The starting design was an antibody Fv modelled against acylphosphatase.

Target sequence: MNKRIEAIIHGRVQGVAFRYYTDKQARLLGLCGWVANRPDGTVRVVAEGPEPNLRKFAEWLHQGPPAARVDFVDLNWLDATGEFRDFTIRG

Starting design: VH: QVQLVQSGAEVKKPGASVKVSCKAFGYTFTDFVNHWVRQAPGQGLEWVGWIFPTKGFTKYAQKFQGRVTMTRDTSISTAYMELSRLRSDDTAVYYCARNLEDLRYTAMAVWGQGTMVTVSS VL: DIQMTQSPSSVSASVGDRVTIACRASQDIGDYLNWYQQRPGKAPQLLIYAADTLQSGVPSRFSGSGSGTDFTLTINSLQPEDFATYYCQQSLNPPGTFGGGTKLEIK

Folding the sequences together gives this model.
């Protein structure tokens, strides 16, 4: 039942509260996983949960928070590992 | 109006490299992912990889890892695909293609005319 | 990699016919399925993305359906310009794998 997405978010996506809003969206949708800034200027997201909620989450990632400009989302769908118990902000 | 124009046909020997160009017209080159797809004679389509021109991020099909390099020159709105250590089974038409405008989906909405690369001894 | 199986590999039909082409994925790909048309000697052209969304400029006689693993391209009232090879492609994950193609020939 649960699925996993792994996403790399490209654009003006750091320094715009992206991780904060991502955490809020994931918690609202009952998803587990993490979000982090990467040194190359991208944001990386890993999330697991029910596929319908992950689809809404992925759609939000293409939009991002108000101050962000999302240029491209490199997104992969996988089977859930079940490894997460909550959603956290890393790096 | 929107158009991708590729470089001309190439004939190469095994072990050589080839670099195919793809020039964009009629749209903002840096706004769209550029894909590369190949088609061996009489065969189907095979995805090679993509490049996102703004910072040059790439992703390649595993089959081509280590042999393909995708680059771009944003000043002339041109994408490049270089394939090294060519083999006879690399003989194909190579297409570049632009992604569609809806970023939620990956689909090749605009195609170049194709570049025939022939690898023969 | 996700395998895409098309059937039939070829079909003969007449102008005015209704033709269906099937595409099956080796795993659930949701609605991340594209259809392309390739006329002889030409580059492919996008017909449908997201399983059922027609690309701008594509005639309404083309339609797509399906989700999950089983997908269908339908061409209603076949026209002479529709004789081509049709490819499906999954776009869930790289590499964006194509089906083997279905050649639509004039009867």
């Amino acid at each position: 039942m649960n699925k996993r997405i792994e996403a790399i978010i490209h654009g003006r996506v750091q320094g715009v509260a992206f991780r904060y809003y991502t955490d809020k969206q994931a918690r609202l949708l009952g998803l587990c996983g993490w979000v982090a800034n990467r040194p190359d200027g991208t944001v990386r997201v890993v999330a697991e949960g029910p596929e319908p909620n992950l689809r809404k989450f992925a759609e939000w990632l293409h939009q991002g928070p108000p101050a962000a400009r999302v240029d491209f989302v490199d997104l992969n769908w996988l089977d859930a590992t079940g490894e997460f118990r909550d959603f956290t902000i890393r790096g | 109006q929107v158009q991708l124009v590729q470089s001309g046909a190439e004939v190469k020997k095994p072990g050589a490299s080839v670099k195919v160009s793809c020039k964009a017209f009629g749209y903002t080159f840096t706004d769209f992912v550029n894909h590369w797809v190949r088609q061996a004679p009489g065969q189907g389509l095979e995805w090679v990889g993509w490049i996102f021109p703004t910072k040059g991020f790439t992703k390649y099909a595993q089959k081509f890892q280590g042999r393909v390099t995708m680059t771009r020159d944003t000043s002339i709105s041109t994408a490049y695909m270089e394939l090294s250590r060519l083999r006879s089974d690399d003989t194909a038409v190579y297409y570049c293609a632009r992604n569609l405008e809806d970023l939620r989906y990956t689909a090749m909405a605009v195609w170049g005319q194709g570049t025939m690369v022939t690898v023969s001894s | 990699d996700i395998q895409m199986t098309q059937s039939p590999s070829s079909v003969s039909a007449s102008v005015g016919d209704r033709v269906t082409i099937a595409c099956r994925a080796s795993q659930d790909i949701g609605d991340y399925l594209n259809w392309y048309q390739q006329r002889p000697g030409k580059a492919p052209q996008l017909l449908i993305y997201a399983a059922d969304t027609l690309q701008s400029g594509v005639p309404s006689r083309f339609s797509g359906s399906g989700s999950g693993t089983d997908f269908t391209l339908t061409i209603n009232s076949l026209q002479p310009e529709d004789f081509a090879t049709y490819y499906c492609q999954q776009s869930l994950n790289p590499p964006g794998t194509f089906g083997g193609g279905t050649k639509l020939e004039i009867k």

All structures were computed, and each effect on binding reflects a calculated assessment of the interface rather than an experiment. Numbering is sequential along each chain. Antibody residues are marked heavy or light, and unmarked residues belong to the target.

The heavy chain lay across the target's strands, with heavy Val33, Trp50 and Phe52 gathered around Phe72, and heavy Phe57 against His10, Asp40 and Thr42. Light Leu92 and Asn93 met the strand at Trp77. Salt bridges joined heavy Lys59 to Asp74, heavy Arg104 to Glu59 and light Asp31 to Arg55. Each design was made from, and compared with, the best one so far, called the parent.

## Design 1

Heavy K59R and R104S were combined with light G30A. Heavy Lys59 had paired with Asp74, heavy Arg104 had met Glu59 and His62, and light Gly30 had grazed Arg55. This design was predicted to bind far more weakly than the parent. It could not be placed reliably, leaving the cause unresolved.

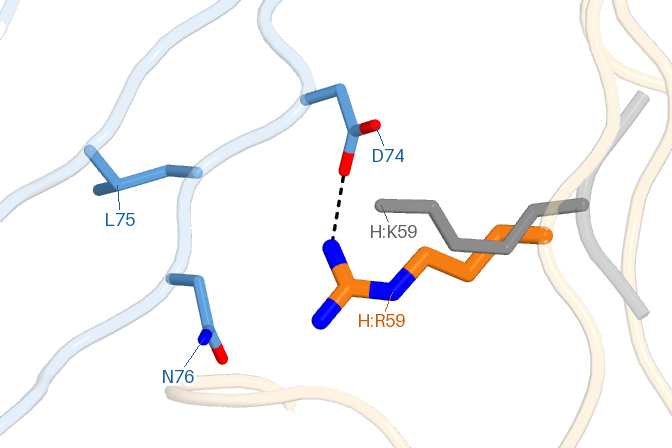
Heavy K59R beside Asp74, Leu75 and Asn76, with the old side chain gray, the new one orange and target residues blue. The close-ups each come from a single predicted structure, whose polar contacts are dashed; some don't hold up in repeat predictions, and the text doesn't count them.

## Design 2

Heavy F52Y, light D31Y and light L92E altered contacts with Asp71 and Phe72, with Arg55, and with Trp77, respectively. The expected effect was weaker binding. No dependable arrangement emerged, although removing a salt bridge and placing a charge beside Trp77 were both plausible costs.

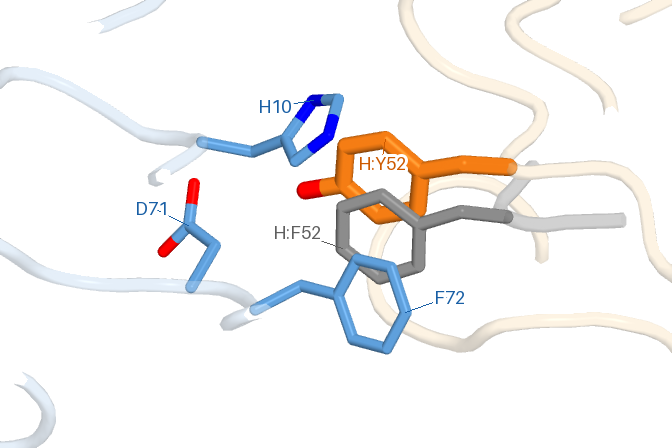
Heavy F52Y with target His10, Asp71 and Phe72.

## Design 3

Light P94T replaced a CDR-L3 proline that had only brushed Asn76. The antibody bearing it was predicted to hold the target better, and became the parent. Light Thr94 made a backbone hydrogen bond to Asn76. Proline lacks an amide hydrogen and restricts the backbone, so its removal probably permitted this bond.

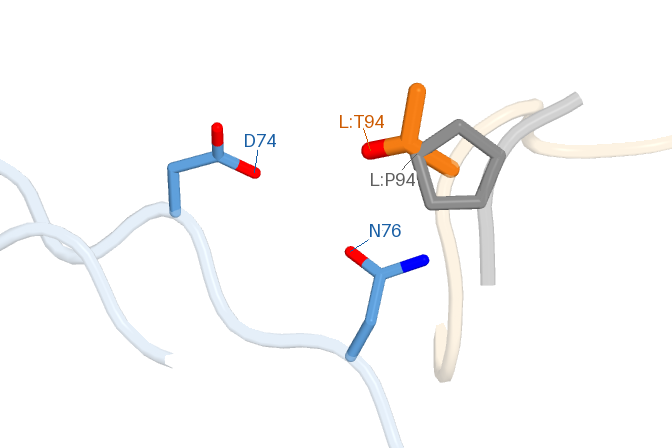
Light P94T with target Asp74 and Asn76.

## Design 4

Light N93D changed an asparagine that had rested against Asn76 and Trp77 and hydrogen-bonded to the latter's backbone. Computed binding was far weaker than the parent's. The placement was uncertain, but aspartate lacks the side-chain donor that this bond probably required.

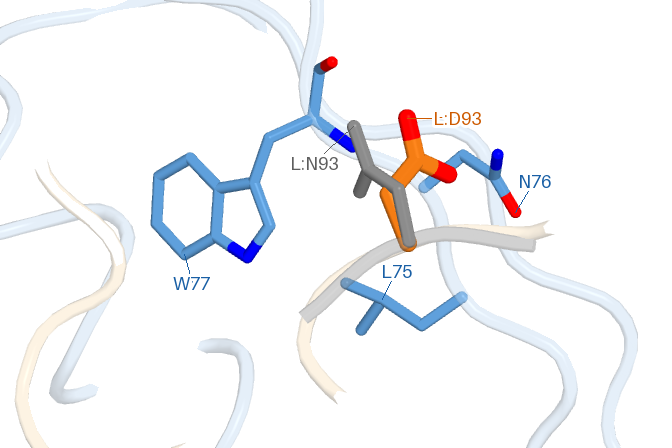
Light N93D laid onto the parent's pose, with target Leu75, Asn76 and Trp77.

## Design 5

Light L92Y exchanged the leucine lying against Trp77 for tyrosine. The predicted effect was much stronger binding, and the substitution was kept. Light Tyr92 packed against Trp77 and formed a hydrogen bond between their backbones. Light Tyr32 settled against Arg55 and Trp77, and light Asp31 bridged to Arg55, while light Asn93 lost its packing with Trp77. The broad ring may have seated both light-chain loops better.

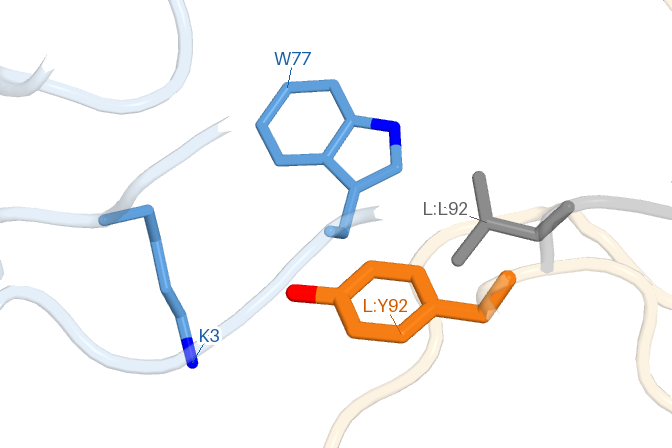
Light L92Y with target Lys3 and Trp77.

## Design 6

Heavy T54K and light G96Y replaced residues without persistent target contacts. The antibody bearing both was expected to bind better, and became the parent. Heavy Lys54 formed a salt bridge with Asp71, despite the nearby positive Arg69, while light Tyr96 skimmed Asn76. Light Tyr32 lost its packing with Arg55, and light Thr94 its bond to Asn76. The new charge pair offered an explanation, but neither substitution was tested alone.

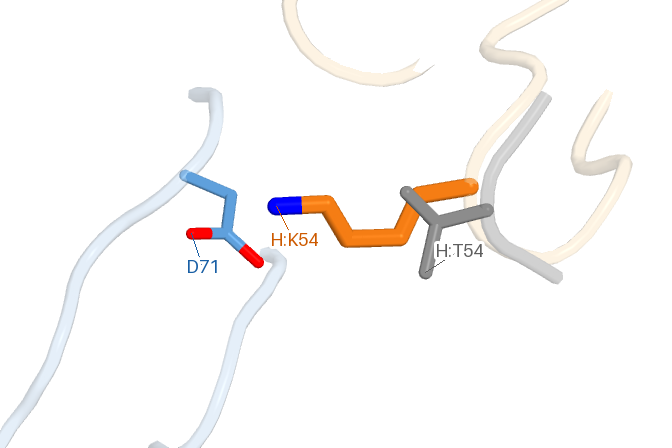
Heavy T54K with target Asp71.

## Design 7

Heavy V33Y and F52M changed residues that had both touched Phe72, the latter also meeting Asp71. This design bound far more weakly than the parent in the prediction. Both replacements still reached Phe72, but heavy Met52 traded Asp71 for His10, and light Tyr32 and Tyr92 lost their hydrogen bonds to Trp77. Reshaping the heavy-chain surface may therefore have shifted the whole Fv.

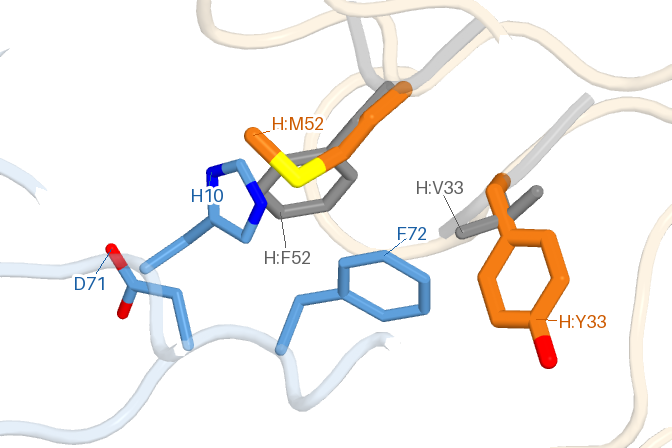
Heavy V33Y and F52M with target His10, Asp71 and Phe72.

## Design 8

Light Y32F removed the hydroxyl from a tyrosine that had packed against and hydrogen-bonded to Trp77. Predicted binding was about the same, and the parent stayed. Light Phe32 lay against Arg55 and Trp77, light Asp28 paired with Lys3, and heavy Arg104 added packing with Glu59. These gains apparently offset the lost bond.

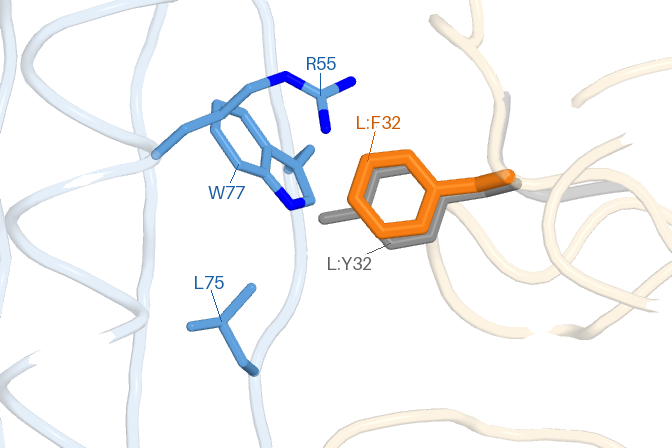
Light Y32F with target Arg55, Leu75 and Trp77.

## Design 9

Heavy F52H, at the contact with Asp71 and Phe72, accompanied light Y32F beside Trp77. The antibody carrying them was predicted to bind worse than the parent. Light Phe32 again met Arg55 and Trp77, whereas heavy His52 retained only Phe72. Since light Y32F alone had been neutral, the smaller, more polar histidine was probably responsible.

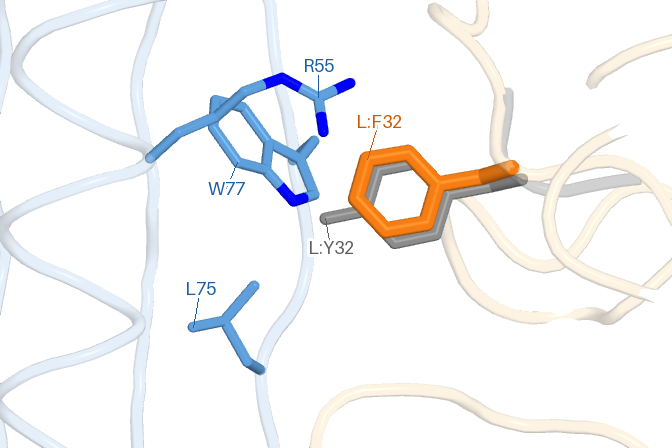
Light Y32F near target Arg55, Leu75 and Trp77.

## Design 10

Heavy W50S and light Y92V replaced rings that had covered Phe72 and Asp74, and Trp77, respectively. Modelled binding fell far below the parent's. No reliable complex was obtained, perhaps because both chains had surrendered aromatic surface at once.

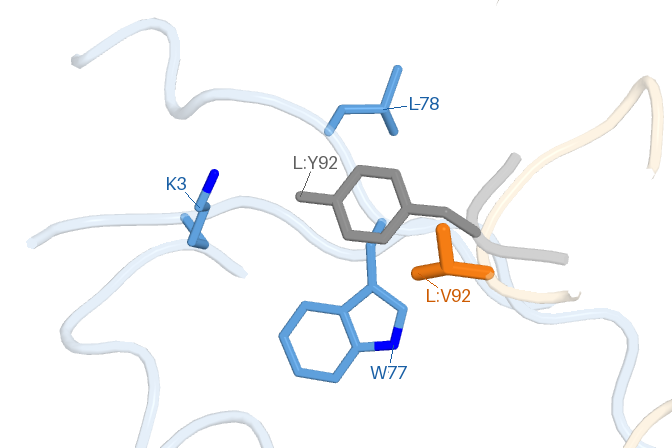
Light Y92V with target Lys3, Trp77 and Leu78.

## Design 11

Heavy N34M was combined with light G30S and Y32F. Heavy Asn34 had made no lasting target contact, light Gly30 had grazed Arg55, and light Tyr32 had bonded to Trp77. The expected effect was stronger binding, and all three were carried forward. Light Ser30 hydrogen-bonded to the helical Glu51 and Arg55, light Phe32 met Arg55 and Trp77, and light Asp28 paired with Lys3. The serine hydroxyl plausibly helped, although an indirect contribution from heavy Met34, still without steady contact, could not be excluded.

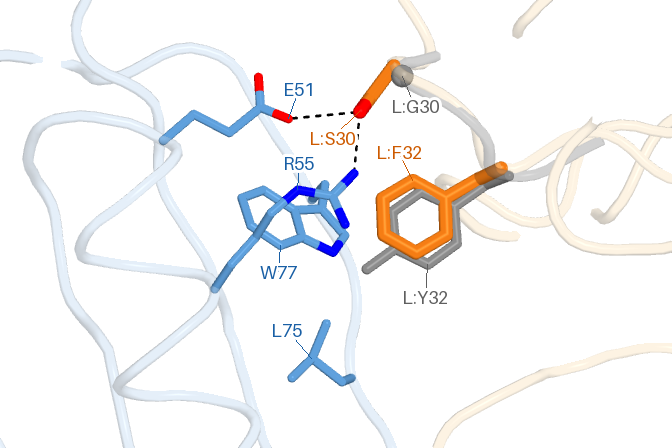
Light G30S and Y32F with target Glu51, Arg55, Leu75 and Trp77.

## Design 12

Heavy F52Y changed the ring against Asp71 and Phe72, light D31S the acid paired with Arg55, and light F32Y the ring against Arg55 and Trp77. The resulting antibody was predicted to hold the target less well than the parent. Heavy Tyr52 exchanged Asp71 for His10, light Ser31 disengaged, and light Tyr32 bonded to Trp77 but left Arg55. Heavy Lys54 also lost packing with Asp71, and light Asp28 its bridge to Lys3. Looser contact around Arg55 and Asp71 was a likely cause.

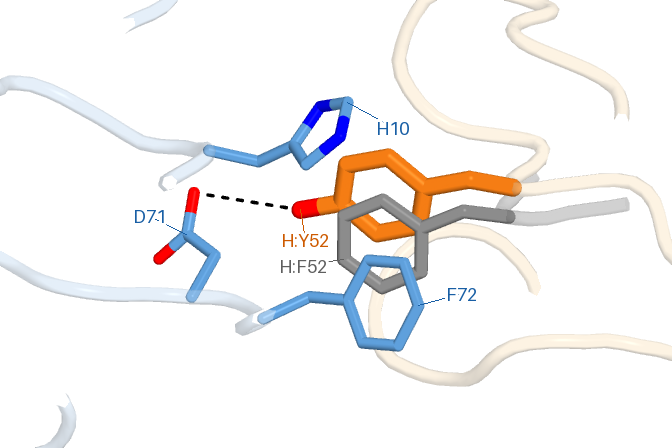
Heavy F52Y near target His10, Asp71 and Phe72.

## Design 13

Heavy F57L replaced the ring spanning His10, Asp40 and Thr42. This design was computed to bind far more weakly than the parent. Heavy Leu57 reached only His10, suggesting that this patch required the breadth of a ring as well as hydrophobicity.

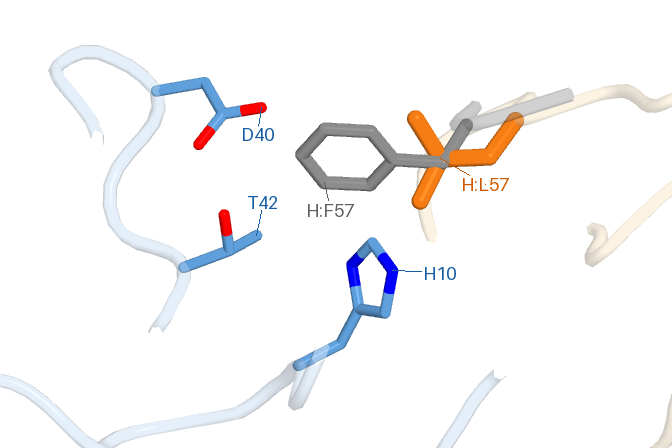
Heavy F57L with target His10, Asp40 and Thr42.

## Design 14

Heavy R104T shortened the CDR-H3 residue that had paired with Glu59 and leaned on His62. The predicted effect was weaker binding. Heavy Thr104 kept the His62 contact, so the missing salt bridge probably accounted for the decline.

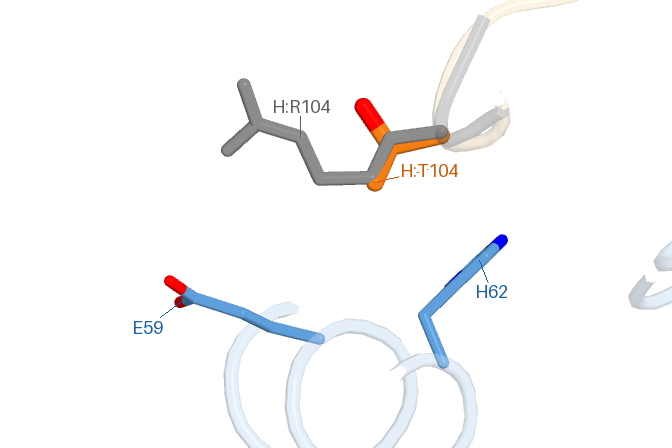
Heavy R104T with target Glu59 and His62.

## Design 15

Light N93F replaced the amide that had touched Asn76 and bonded to the Trp77 backbone. The antibody bearing it was expected to bind far worse than the parent. Light Phe93 still touched Asn76 but made no hydrogen bond. Together with light N93D, this pointed to a need for a side-chain donor.

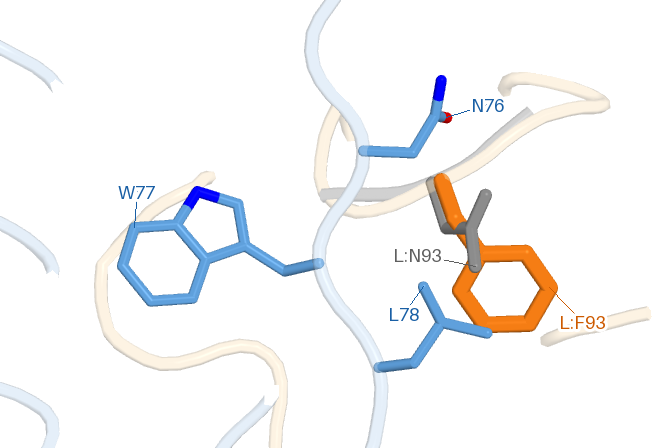
Light N93F with target Asn76, Trp77 and Leu78.

## Design 16

Light Y92E changed the tyrosine that had engaged Trp77 through packing and a backbone hydrogen bond. Predicted binding was far weaker than the parent's. Light Glu92 preserved both interactions, so these did not explain the loss, but light Asp28 parted from Lys3 and light Phe32 from Arg55. The tyrosine ring may have supported neighbouring CDR-L1 in a way that neither glutamate nor leucine could.

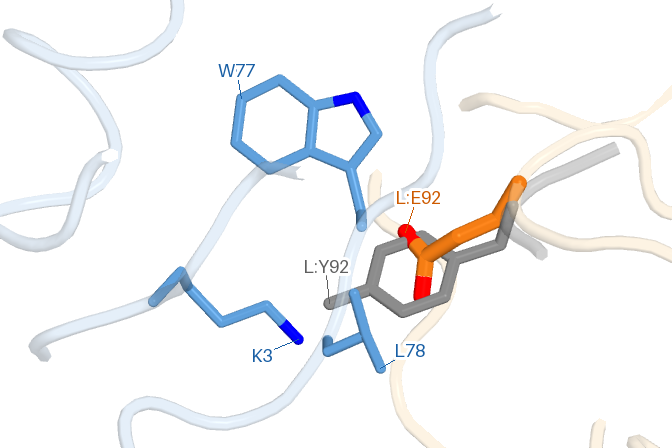
Light Y92E with target Lys3, Trp77 and Leu78.

## Design 17

Heavy W50N, heavy K59E and light F32W altered the packing with Phe72 and Asp74, the bridge to Asp74, and the packing with Arg55 and Trp77, respectively. The computed effect was much weaker binding. The antibody's position was uncertain, but repulsion from Asp74, lost aromatic surface and crowding near Trp77 could each have contributed.

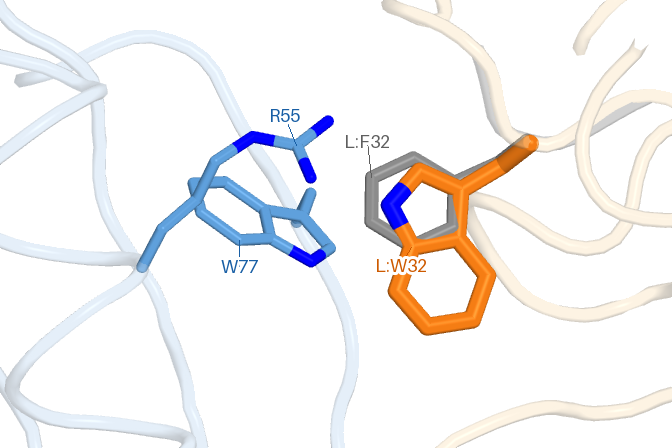
Light F32W laid onto the parent's pose, with target Arg55 and Trp77.

## Design 18

Light F32E put an acid in place of the ring against Arg55 and Trp77. The antibody carrying it was predicted to hold the target far less well than the parent. Light Glu32 scarcely reached either residue and formed no salt bridge with Arg55. This site apparently favored a flat ring over a complementary charge.

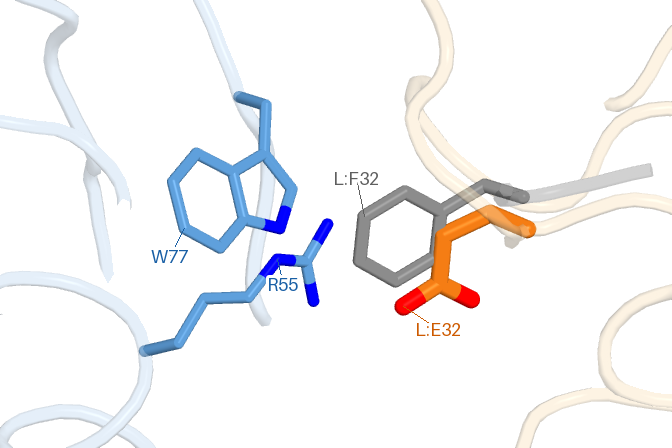
Light F32E with target Arg55 and Trp77.

## The resulting interface

Design 11 was the best overall, with a confidently modelled interface and far stronger predicted binding than the start. It carried heavy N34M and T54K, and light G30S, Y32F, L92Y, P94T and G96Y.

Final design: VH: QVQLVQSGAEVKKPGASVKVSCKAFGYTFTDFVMHWVRQAPGQGLEWVGWIFPKKGFTKYAQKFQGRVTMTRDTSISTAYMELSRLRSDDTAVYYCARNLEDLRYTAMAVWGQGTMVTVSS VL: DIQMTQSPSSVSASVGDRVTIACRASQDISDFLNWYQQRPGKAPQLLIYAADTLQSGVPSRFSGSGSGTDFTLTINSLQPEDFATYYCQQSYNTPYTFGGGTKLEIK

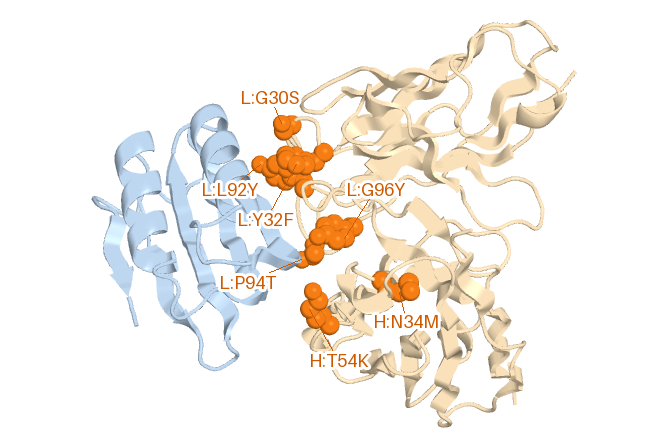
The final complex, with the target pale blue, the antibody pale orange and side chains differing from the start as orange spheres.

The predictions favored aromatic coverage of the target's strands: heavy Trp50 and Phe52, beside the small heavy Val33, around Phe72; heavy Phe57 across His10, Asp40 and Thr42; and light Tyr92 with phenylalanine or tyrosine at light 32 around Trp77. Single substitutions supported the rings at heavy 57, light 92 and light 32 most directly. Hydrogen bonds came from light Asn93 and Thr94 along the strand and light Ser30 at the helix. Complementary charges completed the site, with heavy Lys54, Lys59 and Arg104 facing Asp71, Asp74 and Glu59, and light Asp28 and Asp31 facing Lys3 and Arg55.

The predictions argued against replacing the interface rings with smaller or acidic side chains, removing the donor at light 93, or giving up the positive charge at heavy 104.